Biochemist: The site on this DUF493 domain-containing protein from unclassified Candidatus Omnitrophota mixes greasy side chains with lysines and an arginine, across strands, helix and loops. How does a binder cover the grease while accommodating the charges? We start from a 78-residue minibinder.

Target: MSERLPSVPKLQFPIICHYRIIAVNRNEISVDIESVLKKFEVKTKLQDGNKSNKSNYLSFGVDINVKSKEEMCKVNSDLLNVEGVKMVL

Starting binder: GLKYSLSKNSQIEVEIDKHRIIILLDSEGEILNIQIIEGKIEEISDKSMKEIKKMLKKLGISYNEFNKKINKAKALLQ

Here is the predicted structure of the unmutated complex.
């Protein structure tokens, strides 16, 4: 049973989600991420990772048209399975 | 302020300040994952975090996993 406040609409699919991917700066990291992304409806090119000031991590960005709650979870889990991906936001 | 909705033991849809967040729950009602739909979560204010903590406590959901994920995001992106 859904409990819903009047000011927050129910999530409707499809929805474009902006994913941020935090990963180690290793050889082939962006290629490996792009390989996973081929399974989904990507709306933007994978944005080049920016190196953080205090760590060797890169942050990539991509918009994906997500078609269901199940797909929302699968994007997250598939990206996290890439060696070197530390967090998906 | 904080606006949220809870779908039957599967997700909490949260809107606070410039952030729109989905908290995914497992079958035990524990946080499985946190999806950011809008906003930069590492920039979430302490006030917004306190409001989310109050909401999670009201729903009987531990704040610890949410707090851990946000702090990890801040650390990795600093």
């Amino acid at each position: 049973m859904s409990e819903r406040l009047p000011s927050v609409p129910k999530l409707q699919f499809p929805i474009i989600c902006h994913y941020r991917i935090i990963a180690v700066n290793r050889n082939e990291i962006s290629v490996d991420i792009e390989s996973v992304l081929k399974k989904f409806e990507v709306k933007t090119k994978l944005q080049d990772g920016n190196k953080s000031n205090k760590s060797n991590y890169l942050s990539f960005g991509v918009d994906i048209n997500v078609k269901s709650k199940e797909e929302m979870c699968k994007v997250n889990s598939d990206l996290l399975n890439v060696e070197g991906v530390k967090m998906v936001l | 302020g904080l606006k949220y909705s809870l779908s039957k033991n599967s997700q909490i849809e949260v809107e606070i300040d410039k952030h729109r967040i989905i908290i995914l729950l497992d079958s035990e009602g524990e946080i499985l994952n946190i999806q950011i739909i809008e906003g930069k979560i590492e920039e979430i204010s302490d006030k917004s975090m306190k409001e989310i903590k109050k909401m999670l406590k009201k729903l009987g959901i531990s704040y610890n996993e949410f707090n851990k994920k946000i702090n990890k995001a801040k650390a990795l992106l600093q």

Structural biologist: Every structure and binding effect here is computed, not measured. Each mutant is compared with the baseline, the best design so far.

Biochemist: Binder Leu77, in the second helix, packs on target Ile22, and Gln78 makes a backbone hydrogen bond with target Lys54. Tell me whether Leu77Met with Gln78Trp affects binding.

Structural biologist: It seems to: predicted binding weakens, and no reliable pose emerges. A flexible methionine or bulky tryptophan may fit poorly, but I can't separate their effects.

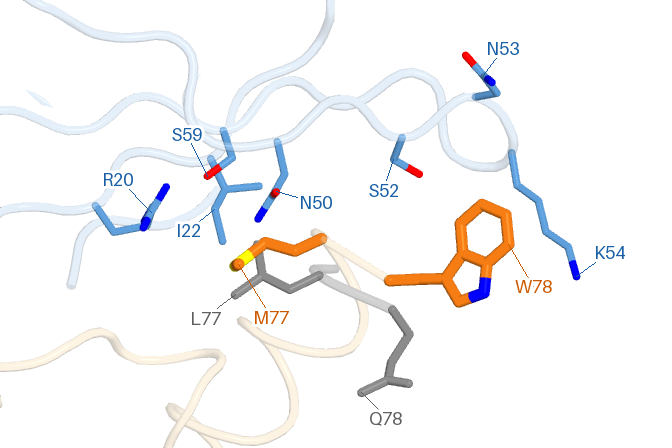
Leu77Met and Gln78Trp near target Arg20, Ile22 and Lys54, with old side chains gray, new ones orange and target residues blue. Each close-up shows one of several predicted models, with close polar atoms joined by dashes; the text counts only contacts that most of the models share.

Biochemist: Binder Glu15, in the second strand, has no steady contact, and loop residue Lys40 grazes target Arg20. Any benefit from Glu15Val with Lys40Glu?

Structural biologist: No predicted benefit, no harm, so the baseline stays. Val15 finds no steady partner. Glu40 forms a salt bridge with target Arg20, while binder Lys72 loses its hydrogen bond to target Lys86's backbone, perhaps offsetting it.

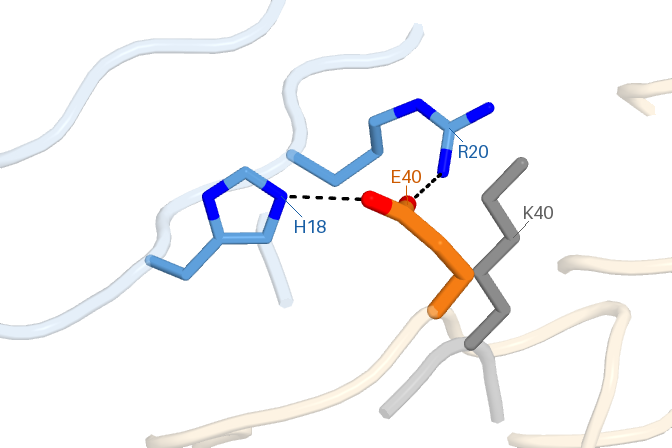
Lys40Glu beside target His18 and Arg20.

Biochemist: Binder Ser10 brushes target Lys69, and loop residue Glu42 forms a salt bridge with target Arg20. Does the Ser10Ala, Glu42Asp mutant retain less affinity?

Structural biologist: Yes, it's predicted to retain less, and its placement is uncertain. Aspartate keeps the charge but is one carbon shorter, so it may not reach the arginine. Ser10Ala could also contribute.

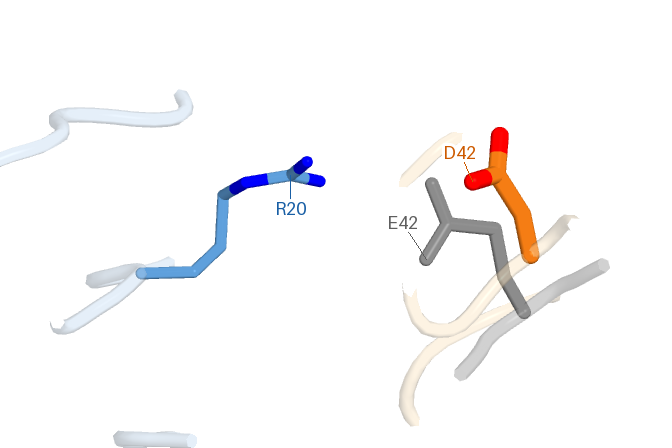
Glu42Asp with target Arg20.

Biochemist: Back to binder Leu77, resting on target Ile22. Quick sanity check on Leu77Ala: gain, loss, or wash?

Structural biologist: A large predicted loss, with no dependable pose. Alanine's methyl group probably leaves a gap where leucine covered the target's hydrophobic surface.

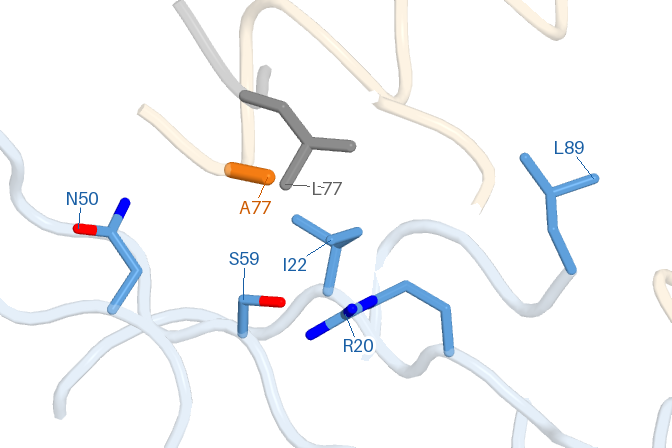
Leu77Ala near target Arg20, Ile22 and Leu89.

Biochemist: Binder Glu42 pairs with target Arg20, and helical Ala73 sits against target Met87 and Leu89. If we swap in Glu42Leu and Ala73Thr, does the binder hold on differently?

Structural biologist: Yes, it's expected to lose hold, and the complex can't be modelled convincingly. Leucine cannot form the salt bridge, and branched threonine may crowd a snug helical position. Either could be responsible.

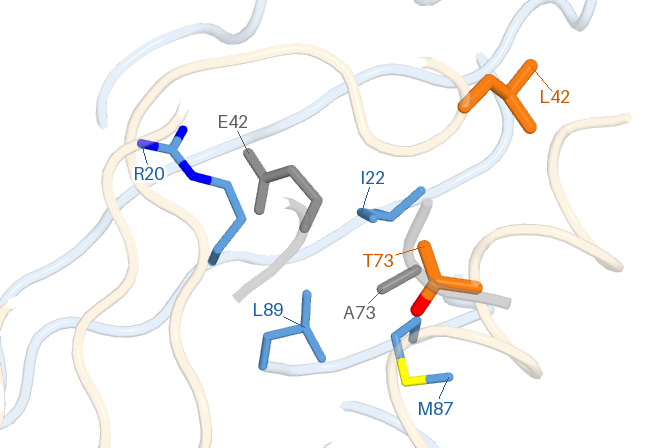
Glu42Leu and Ala73Thr with target Arg20, Ile22, Met87 and Leu89.

Biochemist: Binder Lys40 only skims target Arg20. How does Lys40Arg look for binding?

Structural biologist: Unremarkable, with predicted binding unchanged. Arg40 puts a positive charge close to target Arg20 at no apparent cost. Since glutamate is tolerated too, charge at this loop position seems to matter little.

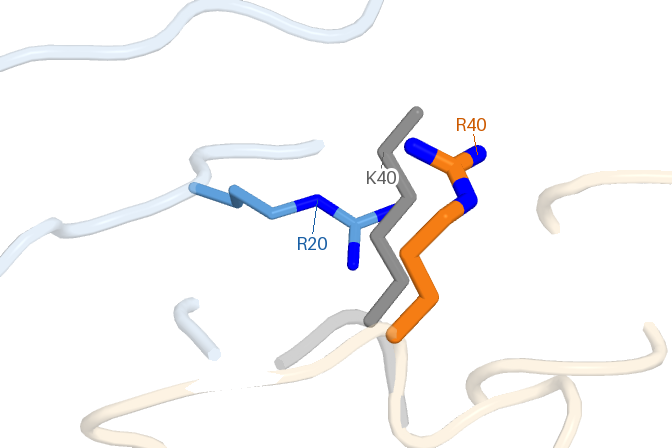
Lys40Arg beside target Arg20.

Biochemist: Binder Tyr4, in the first strand, grazes target Leu5, and Leu77 meets target Ile22. Tell me whether Tyr4Ile with Leu77Phe affects binding.

Structural biologist: It seems to: predicted binding weakens sharply, leaving no trustworthy pose. A rigid ring may not fit leucine's space, though Tyr4Ile could share the blame. The starting design remains the baseline.

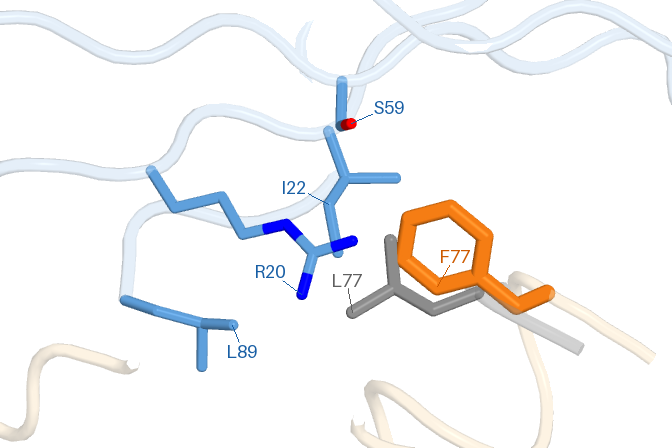
Leu77Phe near target Arg20, Ile22, Ser59 and Leu89.

Biochemist: Binder Glu13, in the second strand, lightly touches target Val8, Pro9 and Leu11. Any benefit from Glu13Phe?

Structural biologist: Yes, a predicted benefit, and this becomes the baseline. Phe13 packs against target Pro9, Lys10 and Leu11. Binder Lys3 and Glu15 also settle on that proline, and binder Ser5 hydrogen-bonds to its backbone. The ring probably gives this largely nonpolar loop a better resting surface than a carboxylate does.

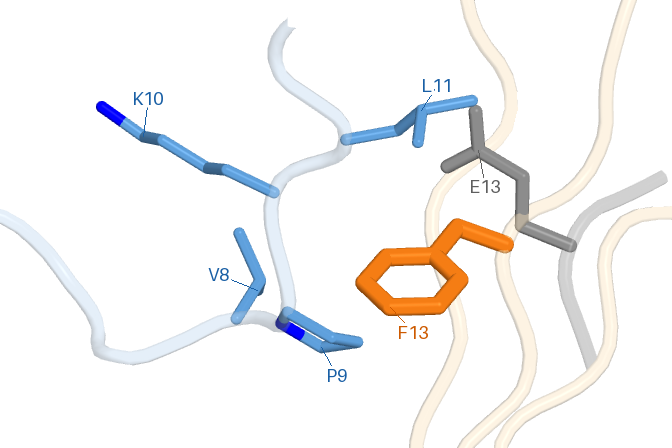
Glu13Phe with target Val8, Pro9, Lys10 and Leu11.

Biochemist: Binder Tyr4 now brushes target Val8 and Pro9. Does Tyr4Ile, without the change at 77, retain less affinity than this baseline?

Structural biologist: Yes, less, by prediction. Ile4 just grazes target Leu5. Binder Phe13 loses target Lys10 and Leu11, and binder Glu15 loses target Pro9, so tyrosine may support its neighbors' packing.

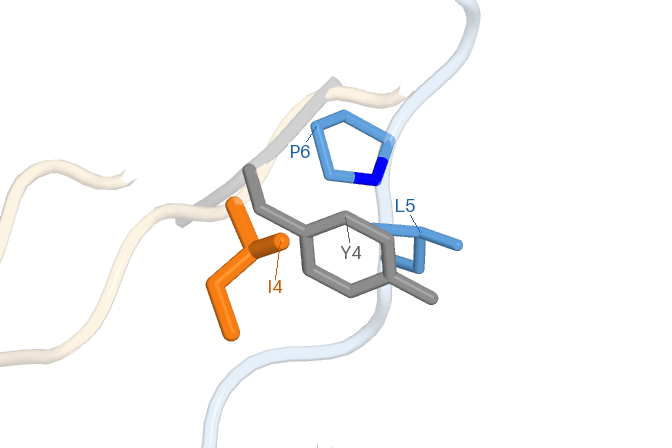
Tyr4Ile near target Leu5 and Pro6, with the old binder laid onto the new pose.

Biochemist: Binder Leu6, on the same strand, has no stable target contact. Leu6Lys: gain, loss, or wash?

Structural biologist: A computed wash, and it isn't kept. Lysine finds no lasting partner either, which probably explains the tolerance.

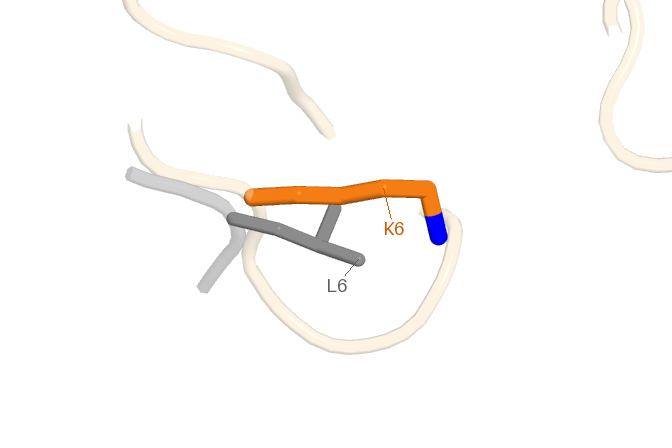
Leu6Lys, with no target residue close enough to be drawn.

Biochemist: Binder Ile41, in a loop, packs on target Leu89. If we combine Ile41Val with Leu6Lys, away from the target, does the binder hold on differently?

Structural biologist: Yes, it's predicted to hold on better, and both replacements enter the baseline. Val41 still meets target Leu89, now joined by binder Gln35, and binder Gln78 gains a backbone hydrogen bond to target Ser52. Binder Ala73 and Leu76 lose target Met87. Since Leu6Lys alone is neutral, the smaller valine probably allows a better seating, though it isn't tested by itself.

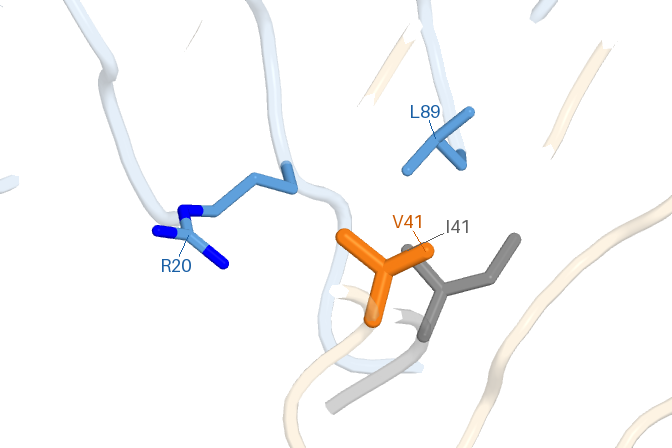
Ile41Val with target Arg20 and Leu89.

Biochemist: Binder Ile34, in the fourth strand, makes only glancing contact with target Leu89. How does Ile34Lys look?

Structural biologist: Very poor: predicted binding deteriorates greatly, with no credible pose. So faint a contact doesn't explain that. Perhaps isoleucine supports the binder's fold, or lysine's charge ends up buried.

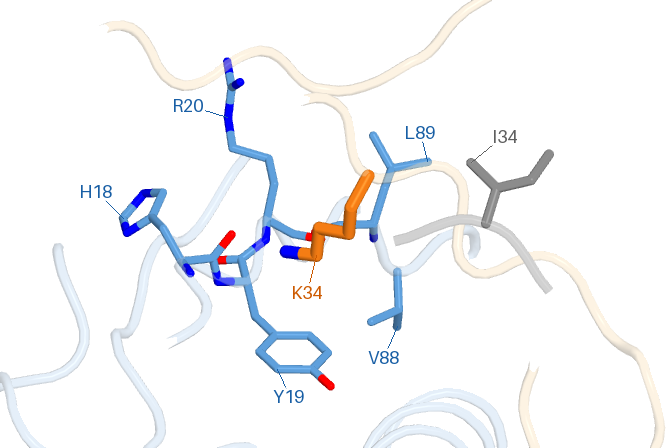
Ile34Lys near target Tyr19, Arg20 and Leu89, with the mutant laid onto the earlier design's pose.

Biochemist: Binder Tyr4 still skims target Val8 and Pro9. Tell me whether Tyr4Phe affects binding.

Structural biologist: It doesn't appear to in the prediction, so tyrosine stays. Phe4 makes the same light contacts, suggesting that the ring matters and the hydroxyl is dispensable.

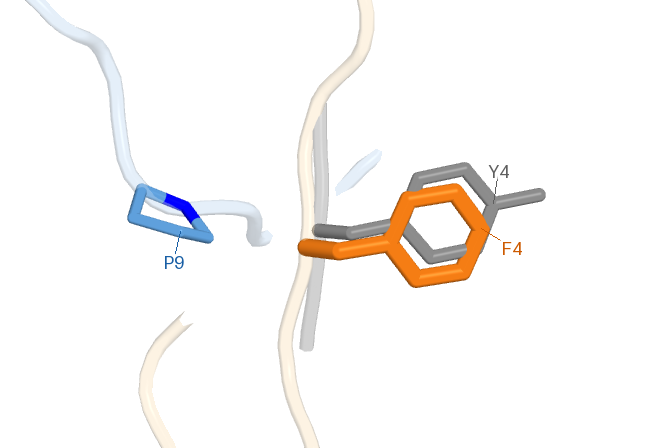
Tyr4Phe beside target Pro9.

Biochemist: Its neighbor, binder Lys3, lies against target Pro9. Any benefit from Lys3His?

Structural biologist: No benefit or harm is predicted, and lysine stays. His3 packs on target Val8 instead, apparently trading one loop contact for a comparable one.

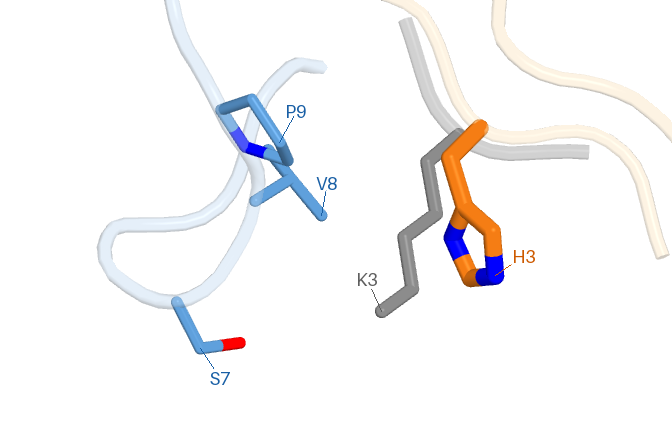
Lys3His with target Ser7, Val8 and Pro9.

Biochemist: Binder Leu24, in the third strand, packs on Lys69 and Met72 of the target's helix. Does Leu24His retain less affinity?

Structural biologist: No, it's predicted to hold far more, and it becomes the baseline. His24 keeps only target Met72, but target Lys69 gains a backbone hydrogen bond from binder Asn9 and packing from binder Gln11. Binder Gln35 leaves target Leu89 and hydrogen-bonds to target Tyr19. The flat, polar ring may cover the methionine while letting its polar neighbors find better partners.

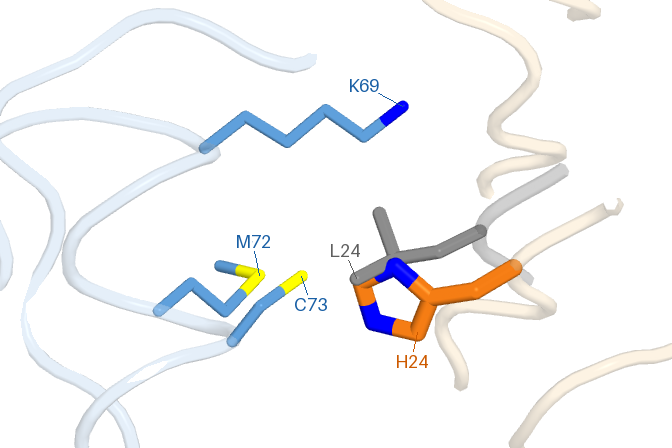
Leu24His with target Lys69, Met72 and Cys73.

Biochemist: Again binder Tyr4, lightly touching target Val8 and Pro9. Tyr4Val: gain, loss, or wash?

Structural biologist: A large computed loss. Val4 has no steady contact. Binder Ser5 gains packing on target Pro9, but binder Glu15 loses it, and binder Lys69 comes off target Met87. As with isoleucine, a branched aliphatic side chain seems unable to provide the ring's support.

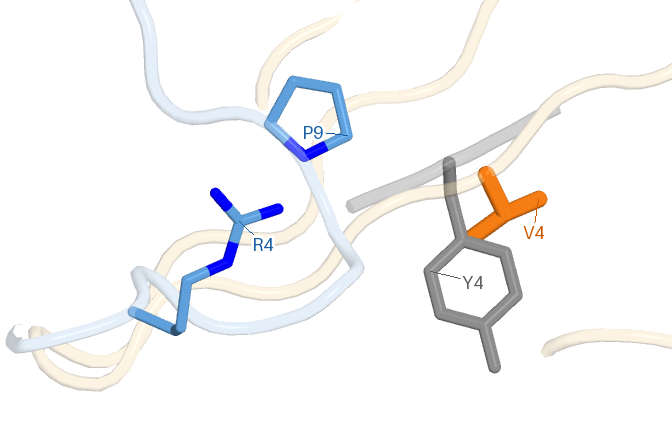
Tyr4Val near target Arg4 and Pro9.

Biochemist: Binder Ile37, in the fourth strand, packs on target Cys17 and shares a backbone hydrogen bond with target His18. If we swap in Ile37Val, does the hold change?

Structural biologist: Yes, it loses much of its predicted hold. Val37 merely brushes target His18, without the packing or hydrogen bond, and binder Ala73 loses target Leu89. Isoleucine's extra carbon may help seat the two strands together.

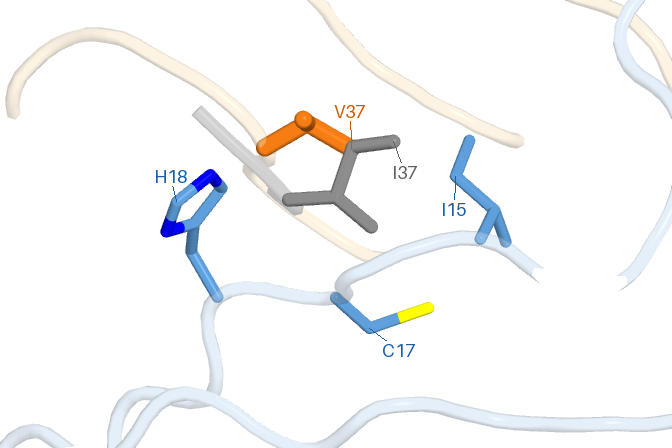
Ile37Val with target Ile15, Cys17 and His18.

Biochemist: The binder's terminal Gln78 has a backbone hydrogen bond to target Ser52. How does Gln78Asn look?

Structural biologist: Unremarkable: modelled binding is unchanged, and glutamine stays. Asn78 keeps the bond, which presumably depends little on side-chain length.

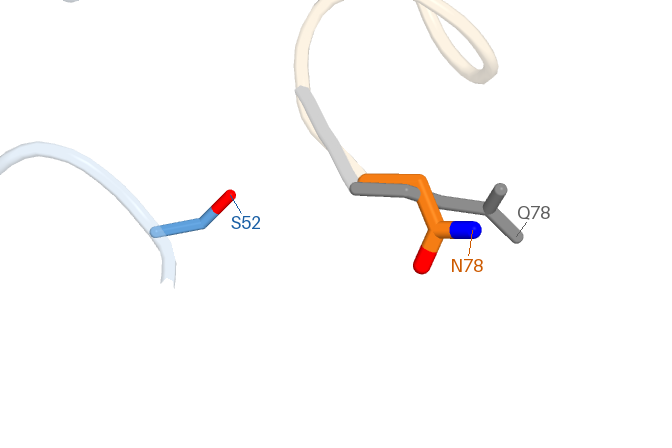
Gln78Asn beside target Ser52.

Biochemist: Binder Gln11 packs on target Leu11 and Lys69, while Ile37 engages target Cys17 and His18. Tell me whether Gln11Glu with Ile37Glu affects binding.

Structural biologist: It seems to: predicted binding weakens greatly. Glu11 adds a salt bridge with target Lys69 but loses target Leu11. Glu37 still packs on target Cys17 and bonds to target His18's backbone, though the backbone-to-backbone pairing is gone. Binder Lys3 moves to target Leu5 and binder Gln35 regains target Leu89, while binder Ser5 loses target Pro9 and binder Phe13 loses target Lys10. Burying a carboxylate at 37 may be costly, but neither replacement is isolated.

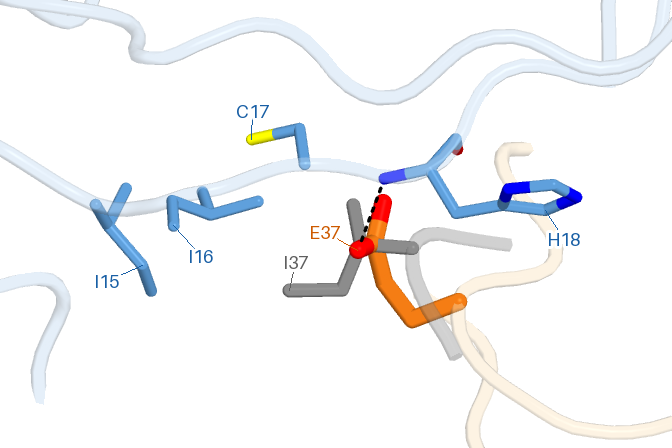
Ile37Glu with target Ile15, Ile16, Cys17 and His18.

Biochemist: Which design comes out best overall?

Structural biologist: The one carrying Leu6Lys, Glu13Phe, Leu24His and Ile41Val. It's predicted to bind far better than the start, with a confidently modelled interface.

Final binder: GLKYSKSKNSQIFVEIDKHRIIIHLDSEGEILNIQIIEGKVEEISDKSMKEIKKMLKKLGISYNEFNKKINKAKALLQ

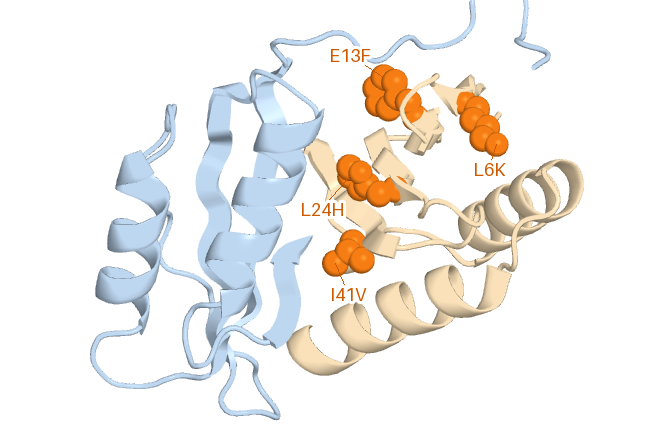
The whole final complex, with the target pale blue, the binder pale orange and side chains that differ from the start as orange spheres.

Biochemist: So what does this target want from a binder?

Structural biologist: The predictions favor closely fitted hydrophobic contacts with polar partners alongside. On the binder's sheet, that means phenylalanine at 13 for the target's Pro9 to Leu11 loop, supported by an aromatic ring at 4. They favor histidine at 24 against target Met72, and isoleucine at 37 against target Cys17, with backbone pairing to target His18.

The binder's second helix covers target Ile22, Met87 and Leu89, with Leu77 apparently sensitive to size and Ala73 and Leu76 packing nearby. Valine at 41 is favored, at least alongside Lys6. Glu42 seems worth keeping for target Arg20, though it is only changed in paired replacements.

They argue against branched aliphatic residues at 4, shrinking 37 or 77, and lysine at 34. Binder positions 3, 6, 40 and 78 tolerate the single replacements tried. Neither mutant that adds a salt bridge improves predicted binding, so avoid chasing the target's positive charges at the expense of fit.